# Side-chain substitutions in a minibinder against a Pontibacter STAS/SEC14 protein

The target was a STAS/SEC14 domain-containing protein from Pontibacter: MEIASEEVFQNSFVRVLYNKAASLLIIKWTRQIDLEERKEGFSWALDFSISQSVKYWLIDDEEIFIITSQEQEWVEGPWTELVATSGILKIAVCLQDHYNSLATLTDFTRRAKDNYLRHGVTQHEVFMDVQTALEWLLTKEE

The starting design was a 63-residue minibinder: MYEIRLDDSEALLDLDLRYEILYAEPLDKDSDRPIYVFGFRDKETGEEADVISINDVLFVYER

All structures and binding effects described here were predicted by computation, not measured in experiments.

The binder's second strand made backbone hydrogen bonds with target Ser69 and Gln70. Its third strand lay against target Ile66 and a largely polar stretch from Arg31 to Glu37, while its first helix reached the target region from His98 to Thr104. Each mutant was built on the best design so far, called the current lead.

## Ala24 to Leu

Binder Ala24, on the second strand, only grazed target Asp34 and Thr68. In our computational screen, leucine here was predicted to weaken binding. The mutant could not be placed reliably on the target, perhaps because the larger side chain lacked room.

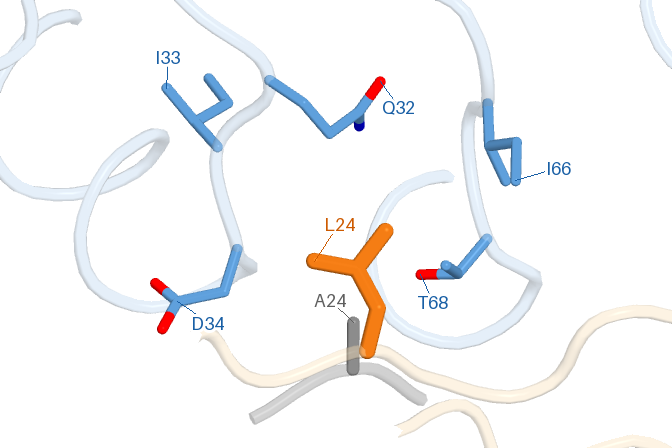
Ala24 to Leu, with the old side chain in gray, the new one in orange, and target residues including Asp34 and Thr68 in blue. Only one of the repeated predictions is pictured each time, with dashes for its possible hydrogen bonds; the text goes by what most predictions agree on, which may be fewer bonds.

## Tyr36 to His

On the third strand, binder Tyr36 lay against target Gln32, Ile33 and Asp34, and hydrogen-bonded to Arg31, Glu37 and the Gln32 backbone. With histidine, predicted binding deteriorated versus the current lead. No dependable binding arrangement emerged, and the smaller, more polar ring may have covered this patch poorly.

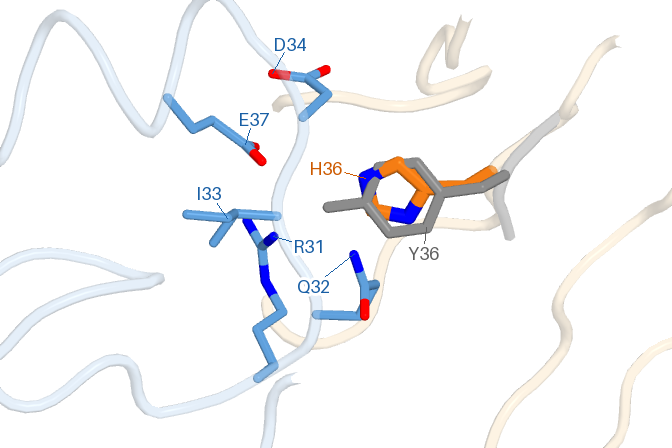
Tyr36 to His, beside target Arg31, Gln32, Ile33, Asp34 and Glu37.

## Tyr36 to Arg

Arginine next replaced the same binder tyrosine on the target's Arg31 to Glu37 stretch. This mutant underperformed the current lead in the predictions. Its placement was uncertain, suggesting that a flexible, charged chain could not stand in for the ring, even with acidic residues nearby.

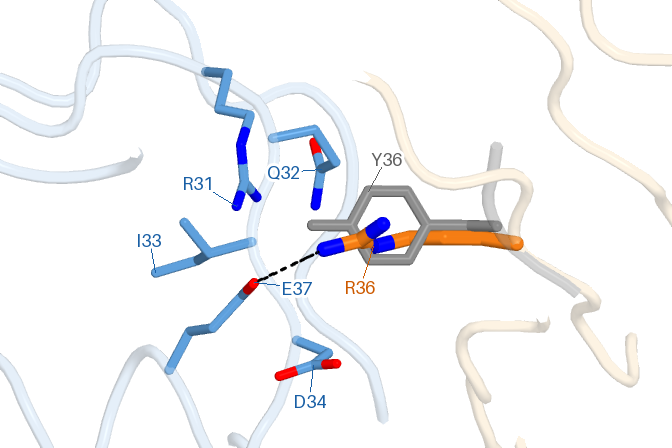
Tyr36 to Arg, beside target Arg31, Gln32, Ile33, Asp34 and Glu37.

## Pro26 to Asn

Binder Pro26, on the second strand, made only glancing contact with target Asp34. Asparagine was predicted to strengthen binding, and this mutant became the current lead.

Asn26 hydrogen-bonded to target Glu37 and, through its backbone, to Asp34, although binder Asp32 lost its backbone bond to target Arg31. Unlike proline, asparagine offers a backbone NH and a side-chain amide, donors that probably suited these acidic neighbors.

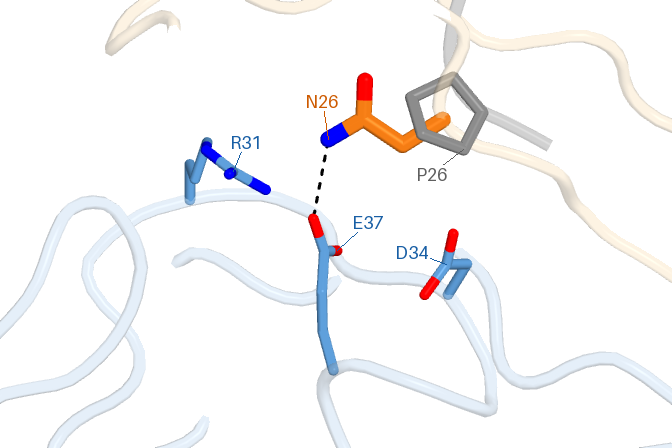
Pro26 to Asn, with target Arg31, Asp34 and Glu37.

## Tyr36 to His, alongside Asn26

Histidine was tried again in the new lead, where binder Tyr36 retained its packing and its hydrogen bonds to target Arg31, Gln32 and Glu37. Predicted binding deteriorated sharply. The complex was again poorly defined, so Asn26 apparently could not compensate.

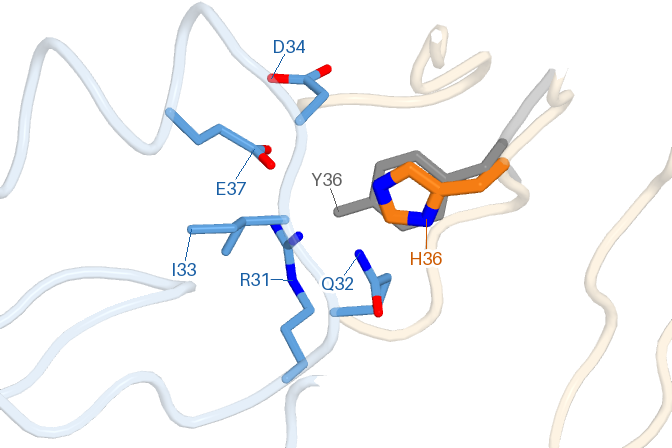
Tyr36 to His, with target Arg31 through Asp34 and Glu37.

## Leu22 to Val

Binder Leu22, on the second strand, made backbone-to-backbone hydrogen bonds with target Ser69 and Gln70. In the model, the valine mutant fell far short of the current lead and found no convincing fit. Backbone contacts alone did not explain this, since valine can make the same bonds.

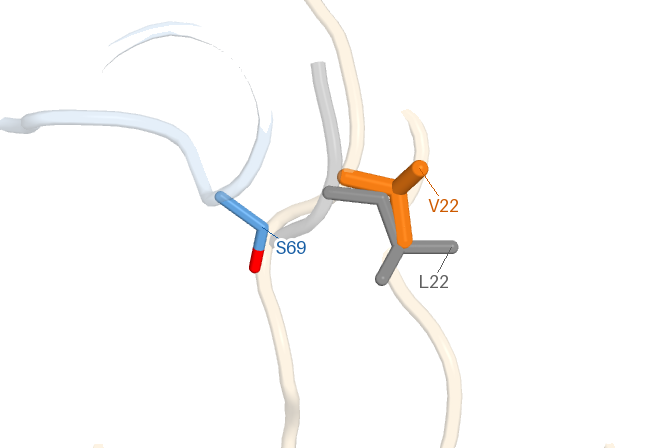
Leu22 to Val, next to target Ser69.

## Ser9 to Phe

Ser9, in the binder's first helix, rested against target His98. Phenylalanine was predicted to weaken binding greatly. The binder's position became uncertain, possibly because a bulky ring could not fit where serine had.

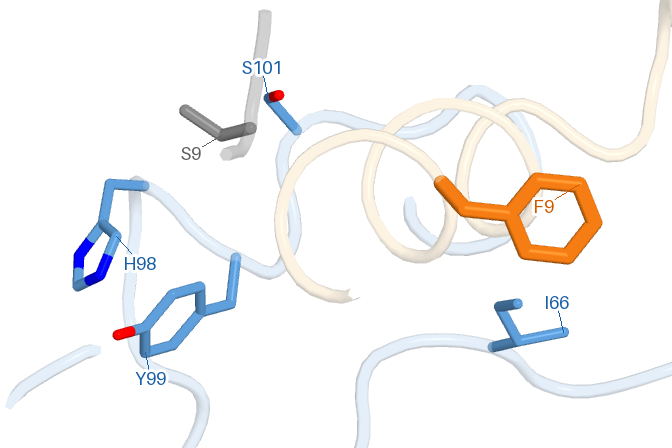
Ser9 to Phe, overlaid on the earlier design's pose, with target Ile66, His98, Tyr99 and Ser101.

## Asn26 to Arg

Binder Asn26 hydrogen-bonded to target Asp34 and Glu37. With arginine, computed binding dropped far below that of the current lead, and no trustworthy complex emerged. Although its charge complemented the acids, arginine may have been too long to reproduce asparagine's geometry.

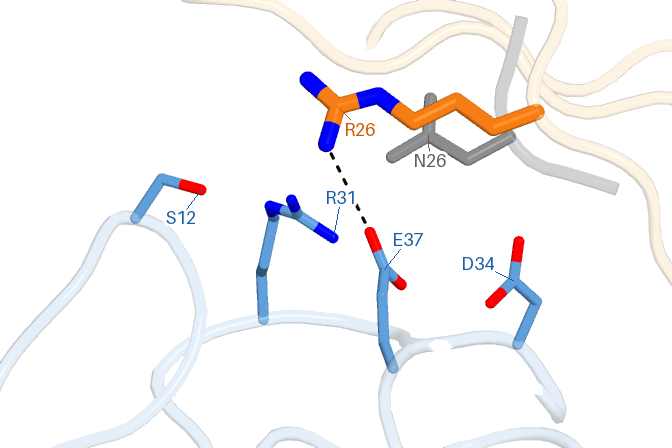
Asn26 to Arg, with target Ser12, Arg31, Asp34 and Glu37.

## Leu13 to Lys

Leu13, in the binder's first helix, leaned on target Leu102. The lysine mutant was predicted to underperform the current lead. Lys13 only brushed target Ser101 and Leu102, and the lost hydrophobic packing probably outweighed a new contact between binder Phe38 and target Thr68.

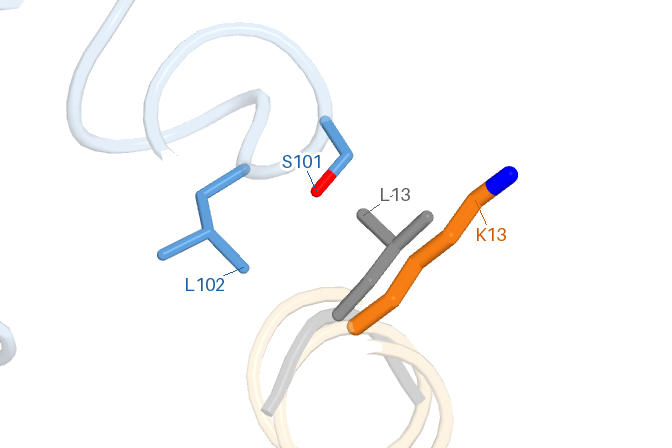
Leu13 to Lys, near target Ser101 and Leu102.

## Leu6 to Phe

Leu6, in a binder loop, nestled against target Gln32, Phe65 and Ile66. Phenylalanine here was predicted to weaken binding. The ring touched the same residues, so the contacts offered no clear explanation.

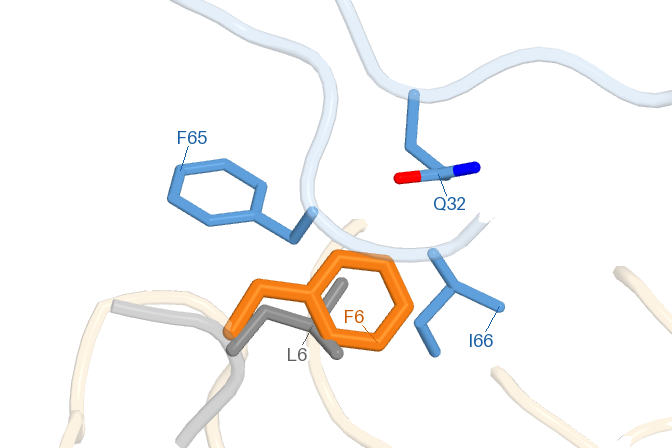
Leu6 to Phe, with target Gln32, Phe65 and Ile66.

## Asp7 to Arg

The binder's next loop residue, Asp7, lay against target Phe65. With arginine, modelled binding deteriorated steeply versus the current lead. The mutant had no well-defined placement, and either the reversed charge or the extra length might have been responsible.

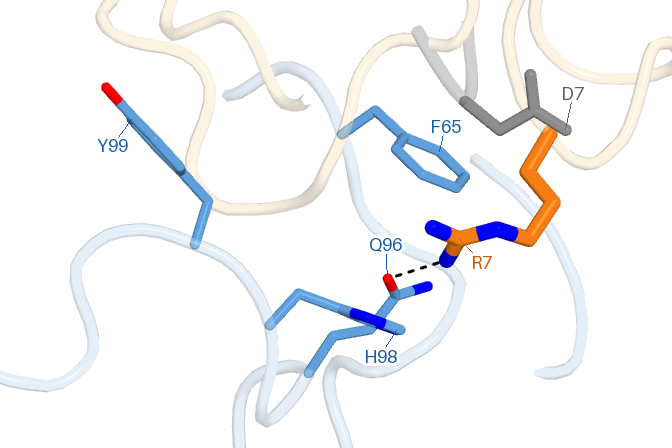
Asp7 to Arg, with target Phe65, Gln96, His98 and Tyr99.

## Asp16 to Val

Asp16, in the binder's first helix, touched target Leu102 and hydrogen-bonded to the Ala103 backbone. The valine mutant roughly matched the current lead in predicted binding and was not carried forward.

Val16 skimmed target Asn100 and Thr104. Binder Leu12 gained contacts with target Ile66 and Asn100, while binder Leu13 lost target Leu102, so gains and losses may have cancelled.

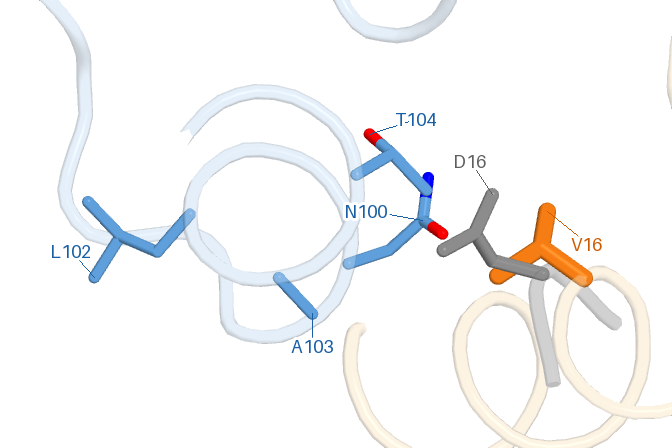
Asp16 to Val, with target Asn100, Leu102, Ala103 and Thr104.

## Phe38 to Val

Binder Phe38, on the third strand, pressed against target Ile66. Valine was predicted to weaken binding severely. The model could not settle on a complex, plausibly because valine was too short to maintain this hydrophobic contact.

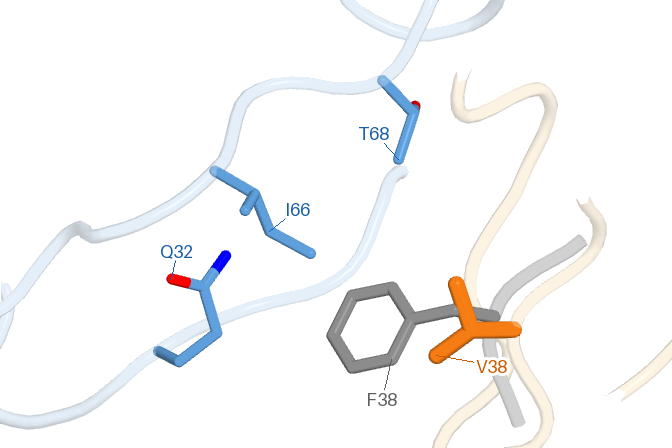
Phe38 to Val, with target Gln32, Ile66 and Thr68.

## Asn26 to Tyr

Tyrosine replaced binder Asn26, the hydrogen-bonding partner of target Asp34 and Glu37. Predicted binding deteriorated drastically versus the current lead, and the mutant's position on the target was unresolved. Tyrosine can also donate a hydrogen bond, but like arginine it may have been too large for this spot.

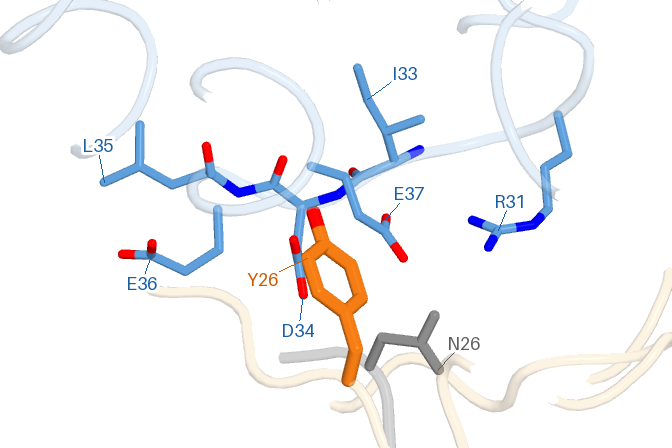
Asn26 to Tyr, overlaid on the earlier design's pose, with target Arg31 and Ile33 through Glu37.

## Tyr36 to Phe

This substitution removed the hydroxyl from binder Tyr36, which hydrogen-bonded to target Arg31, Glu37 and the Gln32 backbone. The mutant far outperformed the current lead in predicted binding and replaced it, carrying both Asn26 and Phe36 forward.

Phe36 lost those bonds but stayed against target Gln32, Ile33 and Asp34, and the backbone of binder Ser31 gained a hydrogen bond to target Arg31. Taken with the histidine and arginine results, this suggested that the nonpolar ring mattered most. The hydroxyl's bonds may not have repaid the cost of removing it from water.

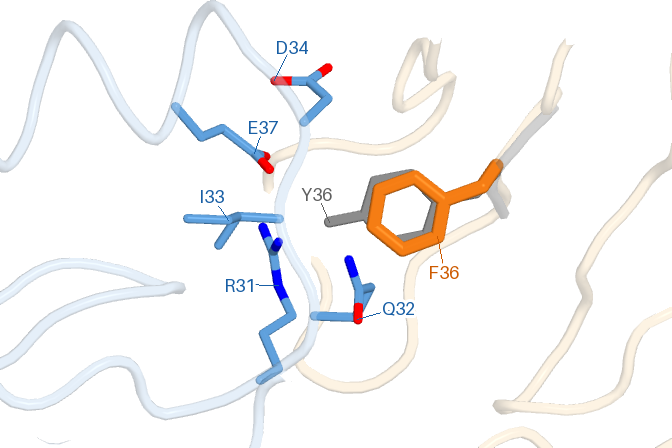
Tyr36 to Phe, with target Arg31, Gln32, Ile33, Asp34 and Glu37.

## Leu17 to Lys

Leu17, in the binder's first helix, had no consistent contact with the target. Lysine was predicted to weaken binding greatly. Lys17 found no lasting partner on the target either, yet the binder shifted position. Direct contacts did not explain the loss, though leucine may have helped hold the binder's own fold in shape.

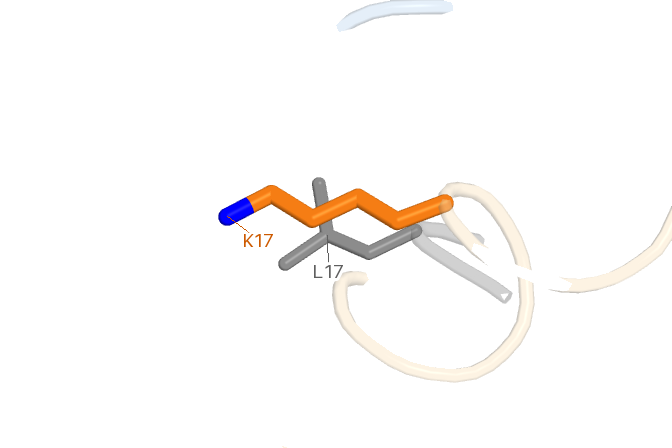
Leu17 to Lys, with no target residue close enough to be drawn.

## Ile21 to Val

Binder Ile21, on the second strand, sat against target Ile66 and shared a backbone hydrogen bond with Ser69. With valine, computed binding deteriorated versus the current lead. Both contacts survived, leaving the cause unclear, although a side chain one carbon smaller may have packed less snugly.

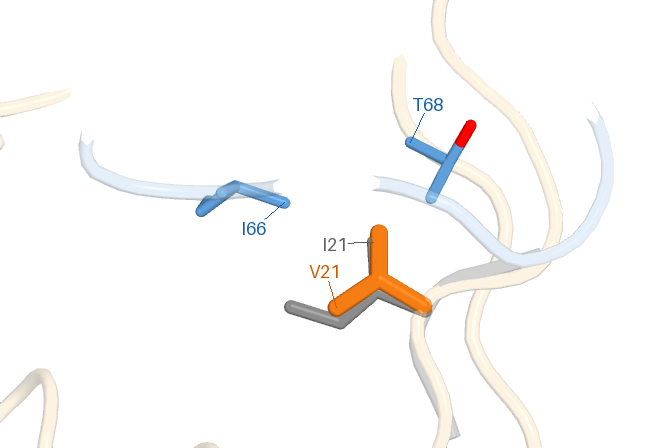
Ile21 to Val, with target Ile66 and Thr68.

## Asn26 to Pro

This substitution restored the starting proline while keeping Phe36. Binder Asn26 had hydrogen-bonded to target Asp34 and Glu37 and also rested against the latter. The mutant fell far short of the current lead in predicted binding.

Pro26 touched target Asp34 but made neither hydrogen bond. Binder Leu6, Asp7 and Ser9 lost their contacts with target Gln32, Phe65 and His98, respectively, while binder Phe38 gained one with Gln32. Asparagine's bonds therefore seemed to matter alongside Phe36 too, perhaps by steadying the wider interface.

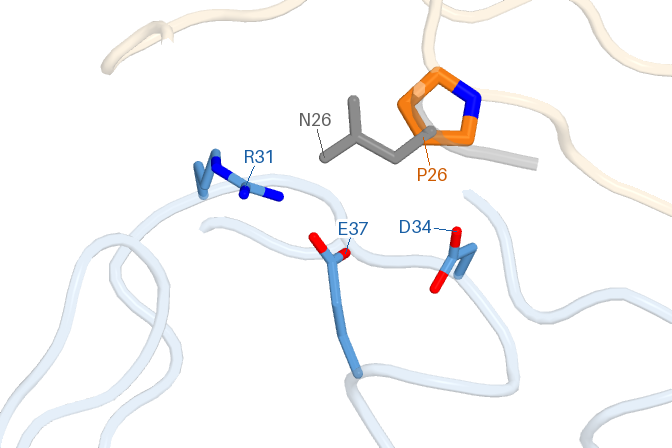
Asn26 to Pro, with target Arg31, Asp34 and Glu37.

## The final design

The best design combined Pro26 to Asn with Tyr36 to Phe. It was predicted to bind far better than the starting design, and its interface was modelled with confidence.

Its sequence was: MYEIRLDDSEALLDLDLRYEILYAENLDKDSDRPIFVFGFRDKETGEEADVISINDVLFVYER

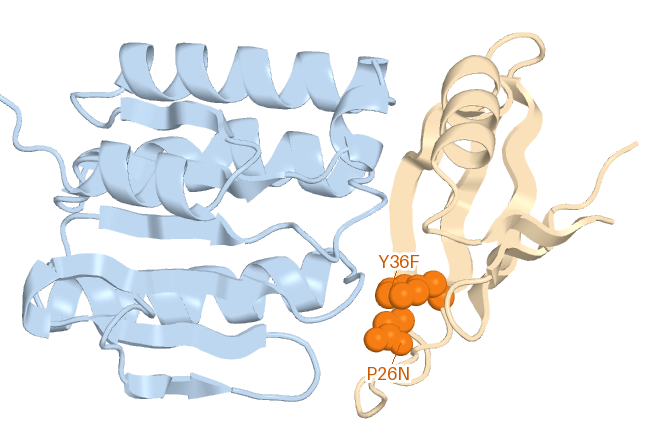
The final complex, with the target in pale blue, the binder in pale orange, and the substituted side chains Asn26 and Phe36 as orange spheres.

## What this target wants from a binder

Along the target's Arg31 to Glu37 stretch, the predictions favored a nonpolar aromatic ring at binder position 36 and a compact hydrogen-bond donor with a free backbone NH at position 26. Phenylalanine beat tyrosine at 36, where histidine and arginine did worse still. Asparagine at 26 beat proline, arginine and tyrosine.

Around target Phe65 and Ile66, they favored hydrophobic side chains of the original sizes: binder Leu6, Ile21 and Phe38. Binder Ile21 and Leu22 also supplied the backbone pairing with target Ser69 and Gln70. Leucine was preferred to lysine at positions 13 and 17 in the binder's helix, whereas position 16 accepted either aspartate or valine.

The predictions argued against adding bulk at binder positions 6, 9 and 24, trimming positions 21, 22 or 38 to valine, or placing arginine at position 7. Every arginine or lysine substitution tried lowered predicted binding, even beside the target's acidic residues, suggesting that fit counted for more than opposite charge.